Mutational analysis of a nanobody against a Nannocystis DUF971 domain-containing protein

Target, the DUF971 domain-containing protein from Nannocystis: MTVPVDLAHHVRDNALEIAWADGLRVRLPVPLLRGWCPCATCQGHAPGLRFHDHGDAITLGHAEEVGAYALGLRFSDGHDSGIFSWSFLRALAEGREPQRV

Starting binder, a nanobody (numbered sequentially, as is the target): QVQLQESGGGLVQPGGSLRLSCSASGSISRILMMGWYRQALGKQRELVANIYDGDPTAYIDSVKGRFTISRDNAKNMVYLQMNSLKPEDTAVYFCNANILLRGSRGRAEYYWGQGTQVTVSS

Folding the sequences together gives this model.
Amino acid sequence: MTVPVDLAHHVRDNALEIAWADGLRVRLPVPLLRGWCPCATCQGHAPGLRFHDHGDAITLGHAEEVGAYALGLRFSDGHDSGIFSWSFLRALAEGREPQRV
Amino acid sequence: QVQLQESGGGLVQPGGSLRLSCSASGSISRILMMGWYRQALGKQRELVANIYDGDPTAYIDSVKGRFTISRDNAKNMVYLQMNSLKPEDTAVYFCNANILLRGSRGRAEYYWGQGTQVTVSS
Repeated sequence: MTVPVDLAHHVRDNALEIAWADGLRVRLPVPLLRGWCPCATCQGHAPGLRFHDHGDAITLGHAEEVGAYALGLRFSDGHDSGIFSWSFLRALAEGREPQRV
Repeated sequence: QVQLQESGGGLVQPGGSLRLSCSASGSISRILMMGWYRQALGKQRELVANIYDGDPTAYIDSVKGRFTISRDNAKNMVYLQMNSLKPEDTAVYFCNANILLRGSRGRAEYYWGQGTQVTVSS
């Protein structure tokens, strides 16, 4: 598991910037993060994760580290149950299919 | 159904340039990400570069400053401009995409192309 070395919320670009020690740096669009939210409400009981399009107007209201392993995100549509592990965020940054916890 | 088709690979001398292209076709509503992976003989497939909806990009360190990813949203195309090529860039290059299908009601899937060979040799 790779912990990021940098996190920044870019309000004007509506993106979360993440950087890792191995040099990967990306600005993930907030609507992308919302669509991949791994919480049980968003994903249900089906195997694998699915993207759910909530539109381009979704913004990020709050981000908070959860333990040493994840980032909790609160979105402008009131959704606040999303816990994004560092490995989950790394998969999104690499363009790989993210996996449930 | 979606198909990804790569083109632009070939044989080039060190220091040379190639431009890879990948087209996405099919029942596409929205492309969330397109990118390039490469696989050298005897090695695992590795990320080279991605471009996301809204145009942010990501690169691995070994290609920064030499490779440029870009896209044409109207044509569902992604390009990889590869300059200052080195023998260690020799690999099969695969196009990769995360695509929301038309009519899927929010289901997006990952797709891969067949690959195009890039060989950098004197």

All structures and binding effects described here were predicted by computation, and none was measured.

Trial 1. The L32G variant was predicted to associate with the target less readily than the baseline, here the starting design. Binder L32, in CDR1, had packed against target F51, whereas the glycine variant could not be placed reliably on the target. Removing the side chain probably took away useful hydrophobic contact with this aromatic loop residue.

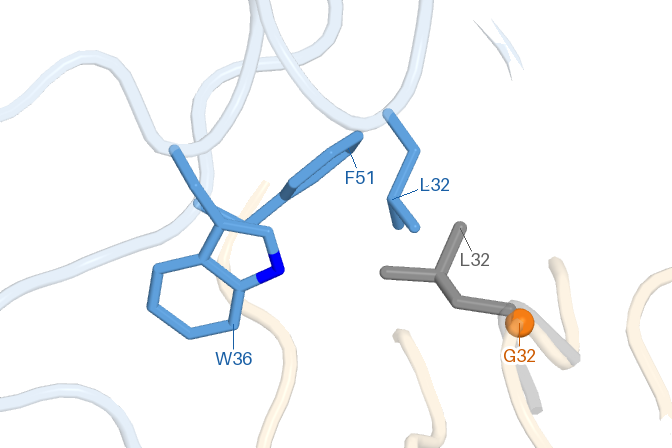
L32G laid onto the starting design's pose near target L32, W36 and F51, with the old side chain gray, the new one orange and target residues blue. The close-ups each come from a single predicted structure, whose polar contacts are dashed; some don't hold up in repeat predictions, and the text doesn't count them.

Trial 2. Given N96Y, the binder was expected to bind no differently. In CDR3, asparagine had only grazed target G95, and tyrosine packed against it. However, binder N50 lost its hydrogen bond to the backbone of target E94, so the two changes may have offset each other. The baseline was retained.

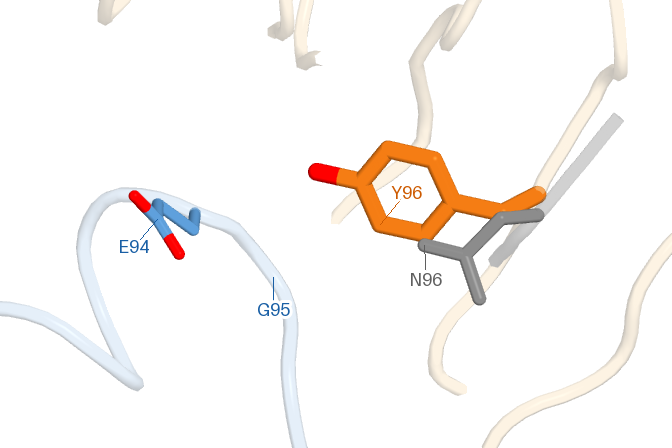
N96Y with target E94 and G95.

Trial 3. Relative to the baseline, G106V gave weaker predicted binding. This CDR3 glycine had lain at the edge of target F51 and H52, and with valine no dependable pose emerged. A branched side chain may have crowded the target loop or restricted a backbone shape that glycine allowed. G106 was kept.

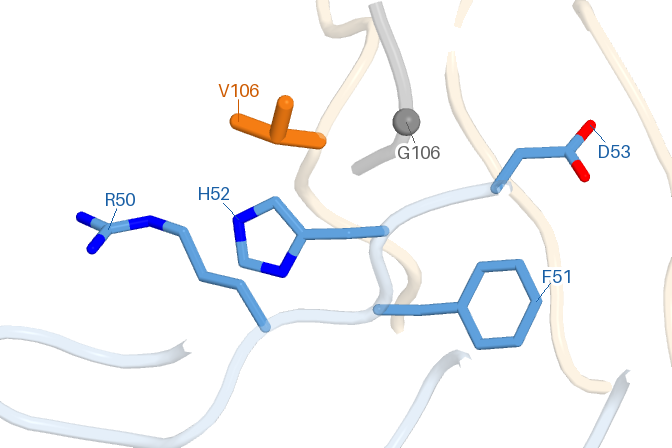
G106V beside target R50, F51, H52 and D53.

Trial 4. The P56L variant was modelled as associating more readily than the baseline and replaced it. Both proline and leucine at this CDR2 position packed against target R27 and P29, so the contacts did not explain the gain. Release of the backbone constraint imposed by the proline ring was one possible cause.

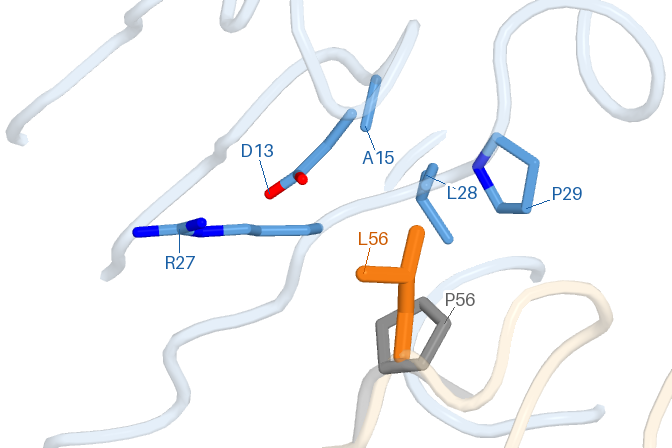
P56L near target A15, R27 and P29.

Trial 5. With L56I, the binder was predicted to bind worse. Isoleucine kept the packing against target R27 and P29, but binder N96 lost a hydrogen bond to the backbone of target G95. Isoleucine branches closer to the main chain than leucine does, which may have limited how CDR2 could settle. Leucine remained in the baseline.

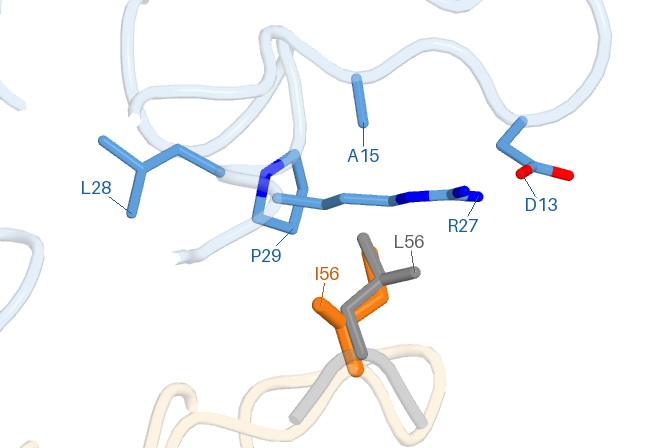
L56I near target A15, R27 and P29.

Trial 6. R107G and the baseline were about equivalent in computed binding. The CDR3 arginine had made only marginal contact with target R50 and F51, while glycine formed a main-chain hydrogen bond with F51. The long, charged side chain appeared dispensable, but the new bond brought no evident advantage, and the mutation was not adopted.

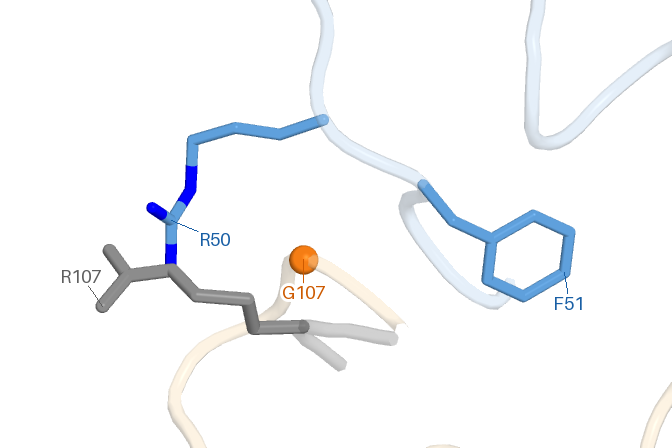
R107G with target R50 and F51.

Trial 7. The Y52L variant was predicted to associate far less readily than the baseline and was discarded. In CDR2, tyrosine had packed against target V26, L28, P29, L32 and A93 and hydrogen-bonded to the backbone of L92 and A93. The leucine variant had no well-defined binding position. Although hydrophobic, leucine probably lacked the reach and flat face needed to fill this nonpolar site between strand and helices.

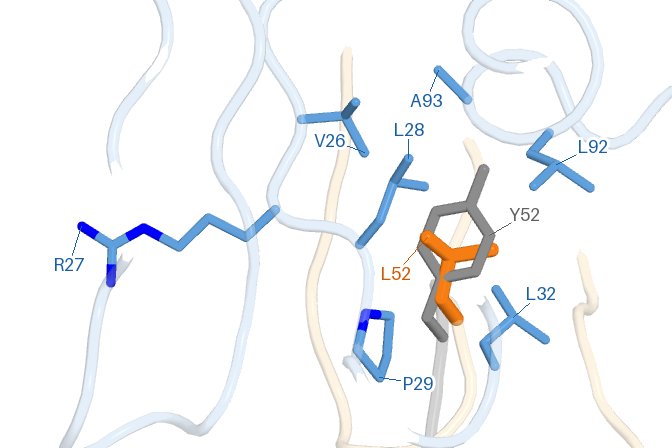
Y52L among target V26, L28, P29, L32, L92 and A93.

Trial 8. Given A58Y, the binder was expected to bind much worse. The small CDR2 alanine had rested against V26 on a target strand, and the tyrosine variant could not be positioned with any certainty. The chains probably approached too closely here to accommodate an aromatic ring, and A58 stayed.

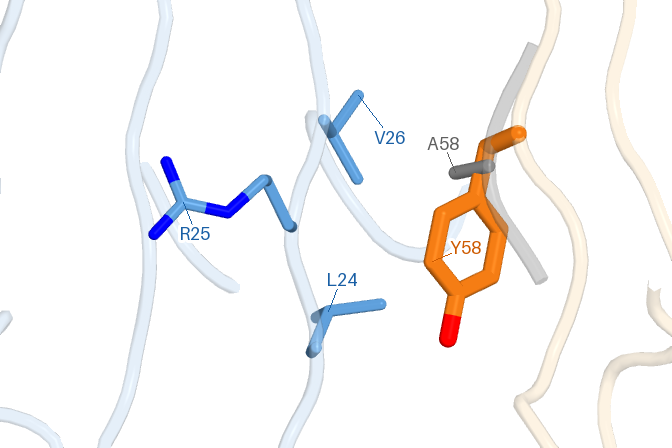
A58Y against target L24, R25 and V26.

Trial 9. Compared with the baseline, R30E weakened predicted binding. The CDR1 arginine had formed salt bridges with target D53 and D56. Glutamate gave these up and placed a negative charge close to target D53, so the decline was consistent with attraction turning into repulsion. R30 was kept.

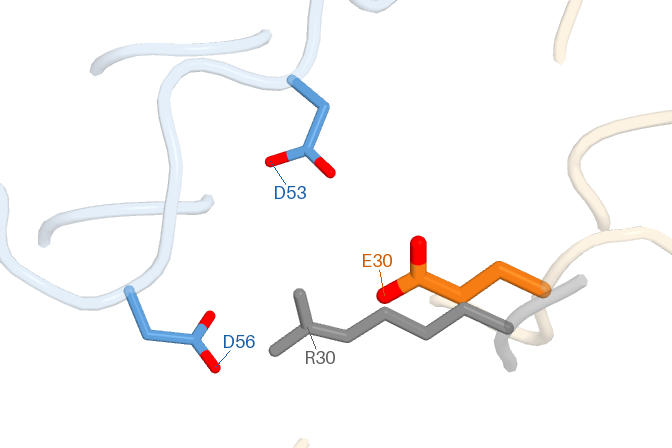
R30E facing target D53 and D56.

Trial 10. The A108V variant was computed to associate far more readily than the baseline and was carried forward. In CDR3, alanine had scarcely reached target F51, whereas valine packed against the helical residue W36 of the target. Binder L56 also gained contact with target A15, and binder N98 packed against target G95 and hydrogen-bonded to its backbone. Binder N50, K64 and N96 lost hydrogen bonds to the backbone of target E94, G23 and G95, respectively. Covering the tryptophan with a larger nonpolar group plausibly drove the gain, although the wider rearrangement may have contributed.

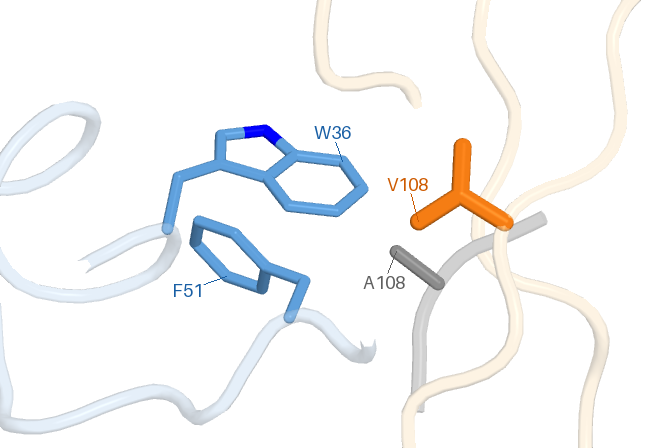
A108V with target W36 and F51.

Trial 11. With M33L, the binder was predicted to bind about as well as before. Methionine and leucine at this CDR1 position both packed against target G95, and binder N50 recovered its hydrogen bond to the backbone of target E94. Either nonpolar side chain seemed adequate to cover the glycine, and the baseline did not change.

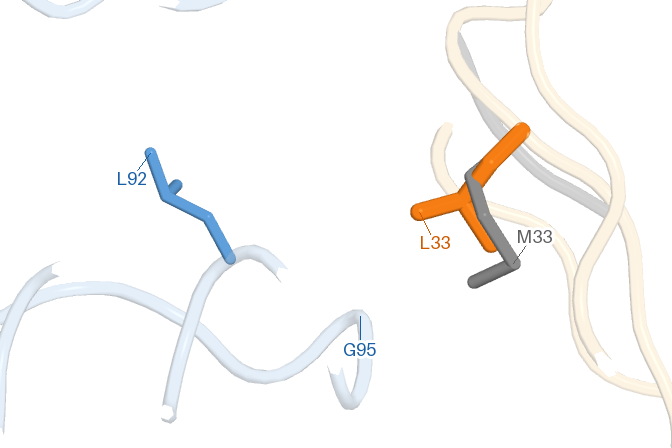
M33L near target L92 and G95.

Trial 12. R107E was comparable to the baseline in modelled binding. In this baseline the CDR3 arginine packed against target R50, while glutamate made only slight contact with it. Reversing the charge might have favored pairing with R50, but no salt bridge appeared. As with glycine in trial 6, the result suggested that this side chain mattered little, and arginine stayed.

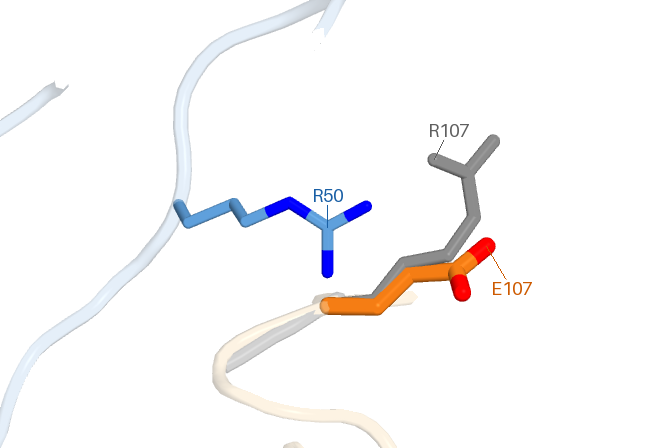
R107E beside target R50.

Trial 13. The L56G variant was predicted to associate more readily than the baseline, which it then replaced. Leucine had packed against target A15, R27 and P29, whereas glycine only brushed the last two. Binder Y52 gained packing against target A93 but lost its hydrogen bond to the backbone of L92, and binder D53 no longer lay near the like-charged target D56. Because glycine outperformed leucine, which had outperformed proline and isoleucine, backbone freedom at this CDR2 position probably counted for more than side-chain contact.

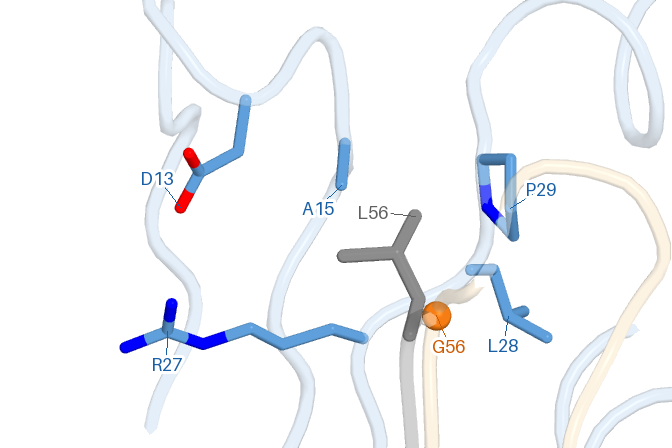
L56G near target A15, R27 and P29.

Trial 14. Given L32I, the binder was expected to bind much as the baseline did. In CDR1, binder L32 now packed against target L32, W36 and F51, and isoleucine retained only the F51 contact. Binder I60 gained packing against target G23 and L24, which may have compensated. An aliphatic residue of the same size was thus tolerated, but was not adopted.

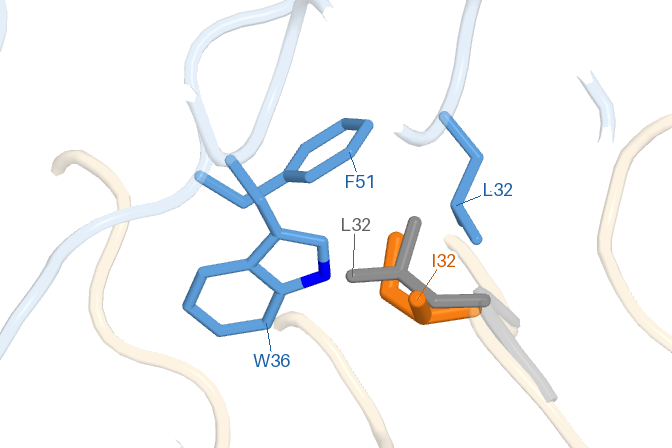
L32I with target L32, W36 and F51.

Trial 15. V108I and the baseline had similar predicted binding. Isoleucine kept the CDR3 contact with target W36 and extended it to F51. The added carbon brought no clear benefit, suggesting that valine already supplied most of the useful hydrophobic contact. V108 was retained.

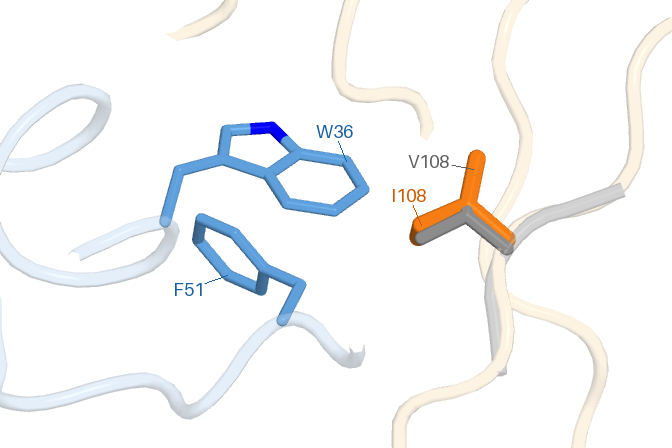
V108I with target W36 and F51.

Trial 16. The Y52F variant was modelled as associating about as readily as the baseline. Phenylalanine preserved the CDR2 packing against target V26, L28, P29, L32 and A93 and added L92. The hydrogen bond to the A93 backbone was lost, while binder N50 regained its bond to the backbone of target E94. Read alongside trial 7, this suggested that the aromatic ring mattered more than the hydroxyl. Tyrosine remained in place.

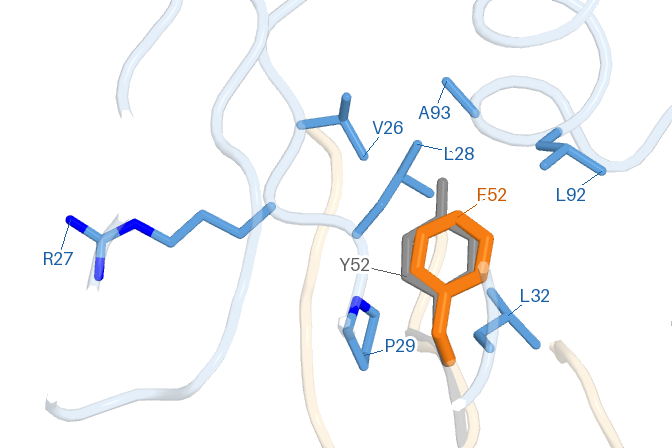
Y52F among target V26, L28, P29, L32, L92 and A93.

Trial 17. With T57W, the binder was predicted to bind no better or worse. Both residues formed a main-chain hydrogen bond from CDR2 to target R27. Tryptophan also packed against target R25 and R27, and binder I60 against target G23 and L24. The extra contacts conferred no advantage, perhaps because backbone pairing was the main contribution of this position. T57 was kept.

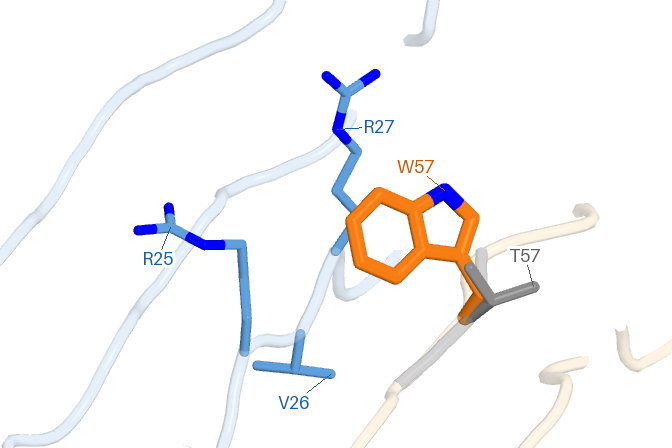
T57W along target R25, V26 and R27.

Trial 18. Relative to the baseline, L32F gave far weaker predicted binding and was rejected. In CDR1, phenylalanine still packed against target L32 and F51 but lost W36. Binder I60 gained contact with target G23 and L24, and binder Y110 with target G95. The contacts alone did not explain the decline, since isoleucine had also lost W36 without penalty. The rigid ring may have been too bulky for the site.

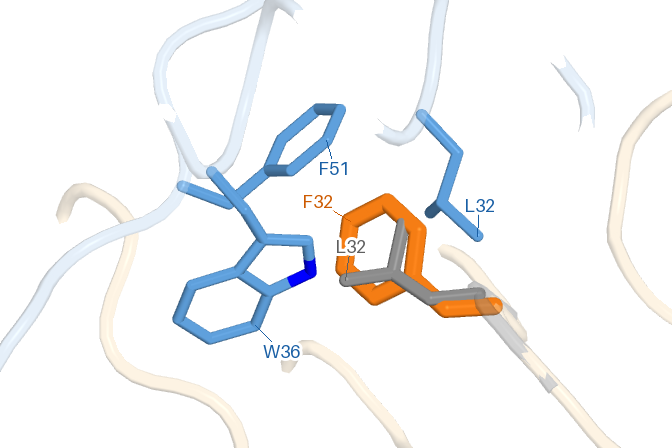
L32F with target L32, W36 and F51.

The best design overall was the baseline established in trial 13. It differed from the start by P56G+A108V, with position 56 changed by way of leucine. Its predicted binding was far better than that of the starting design, and its interface was modelled with confidence.

Final binder: QVQLQESGGGLVQPGGSLRLSCSASGSISRILMMGWYRQALGKQRELVANIYDGDGTAYIDSVKGRFTISRDNAKNMVYLQMNSLKPEDTAVYFCNANILLRGSRGRVEYYWGQGTQVTVSS

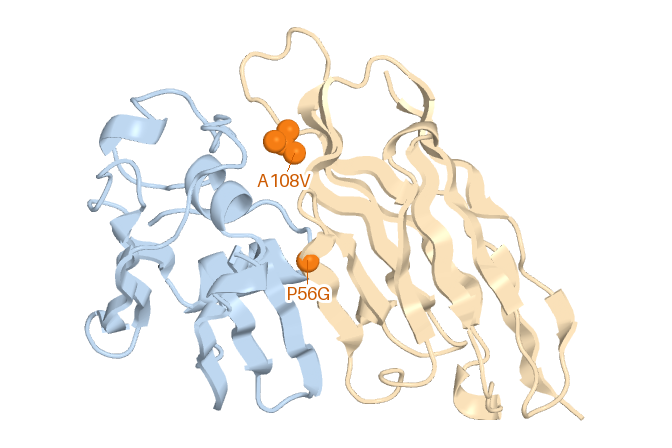
The whole final complex, with the target pale blue, the binder pale orange and side chains that differ from the start shown as orange spheres.

For this target, the predictions favored filling two hydrophobic sites with side chains of suitable shape. The site around target V26, L28, P29, L32 and A93 called for tyrosine or phenylalanine at binder position 52. The site around target W36 and F51 suited medium-sized aliphatic residues: valine or isoleucine at binder position 108, and leucine or isoleucine at 32. A positive charge, supplied by binder R30, was favored opposite target D53 and D56.

Elsewhere, the predictions favored small residues. Binder G56 and A58 lay along the target strand, where binder T57, Y59 and D61 made main-chain hydrogen bonds with target R27, R25 and G23, and binder G106 paired similarly with target F51. Binder Y37, L47, N50, N98 and Y110 contacted the target stretch from A93 to E97, but their side-chain preferences were not tested. Binder positions 33, 57, 96 and 107 tolerated the substitutions tried without predicted gain.

The predictions argued most strongly against leucine at binder position 52 and aromatic bulk at 32 or 58. They also disfavored glycine at 32, glutamate at 30, proline or isoleucine at 56, valine at 106 and alanine at 108.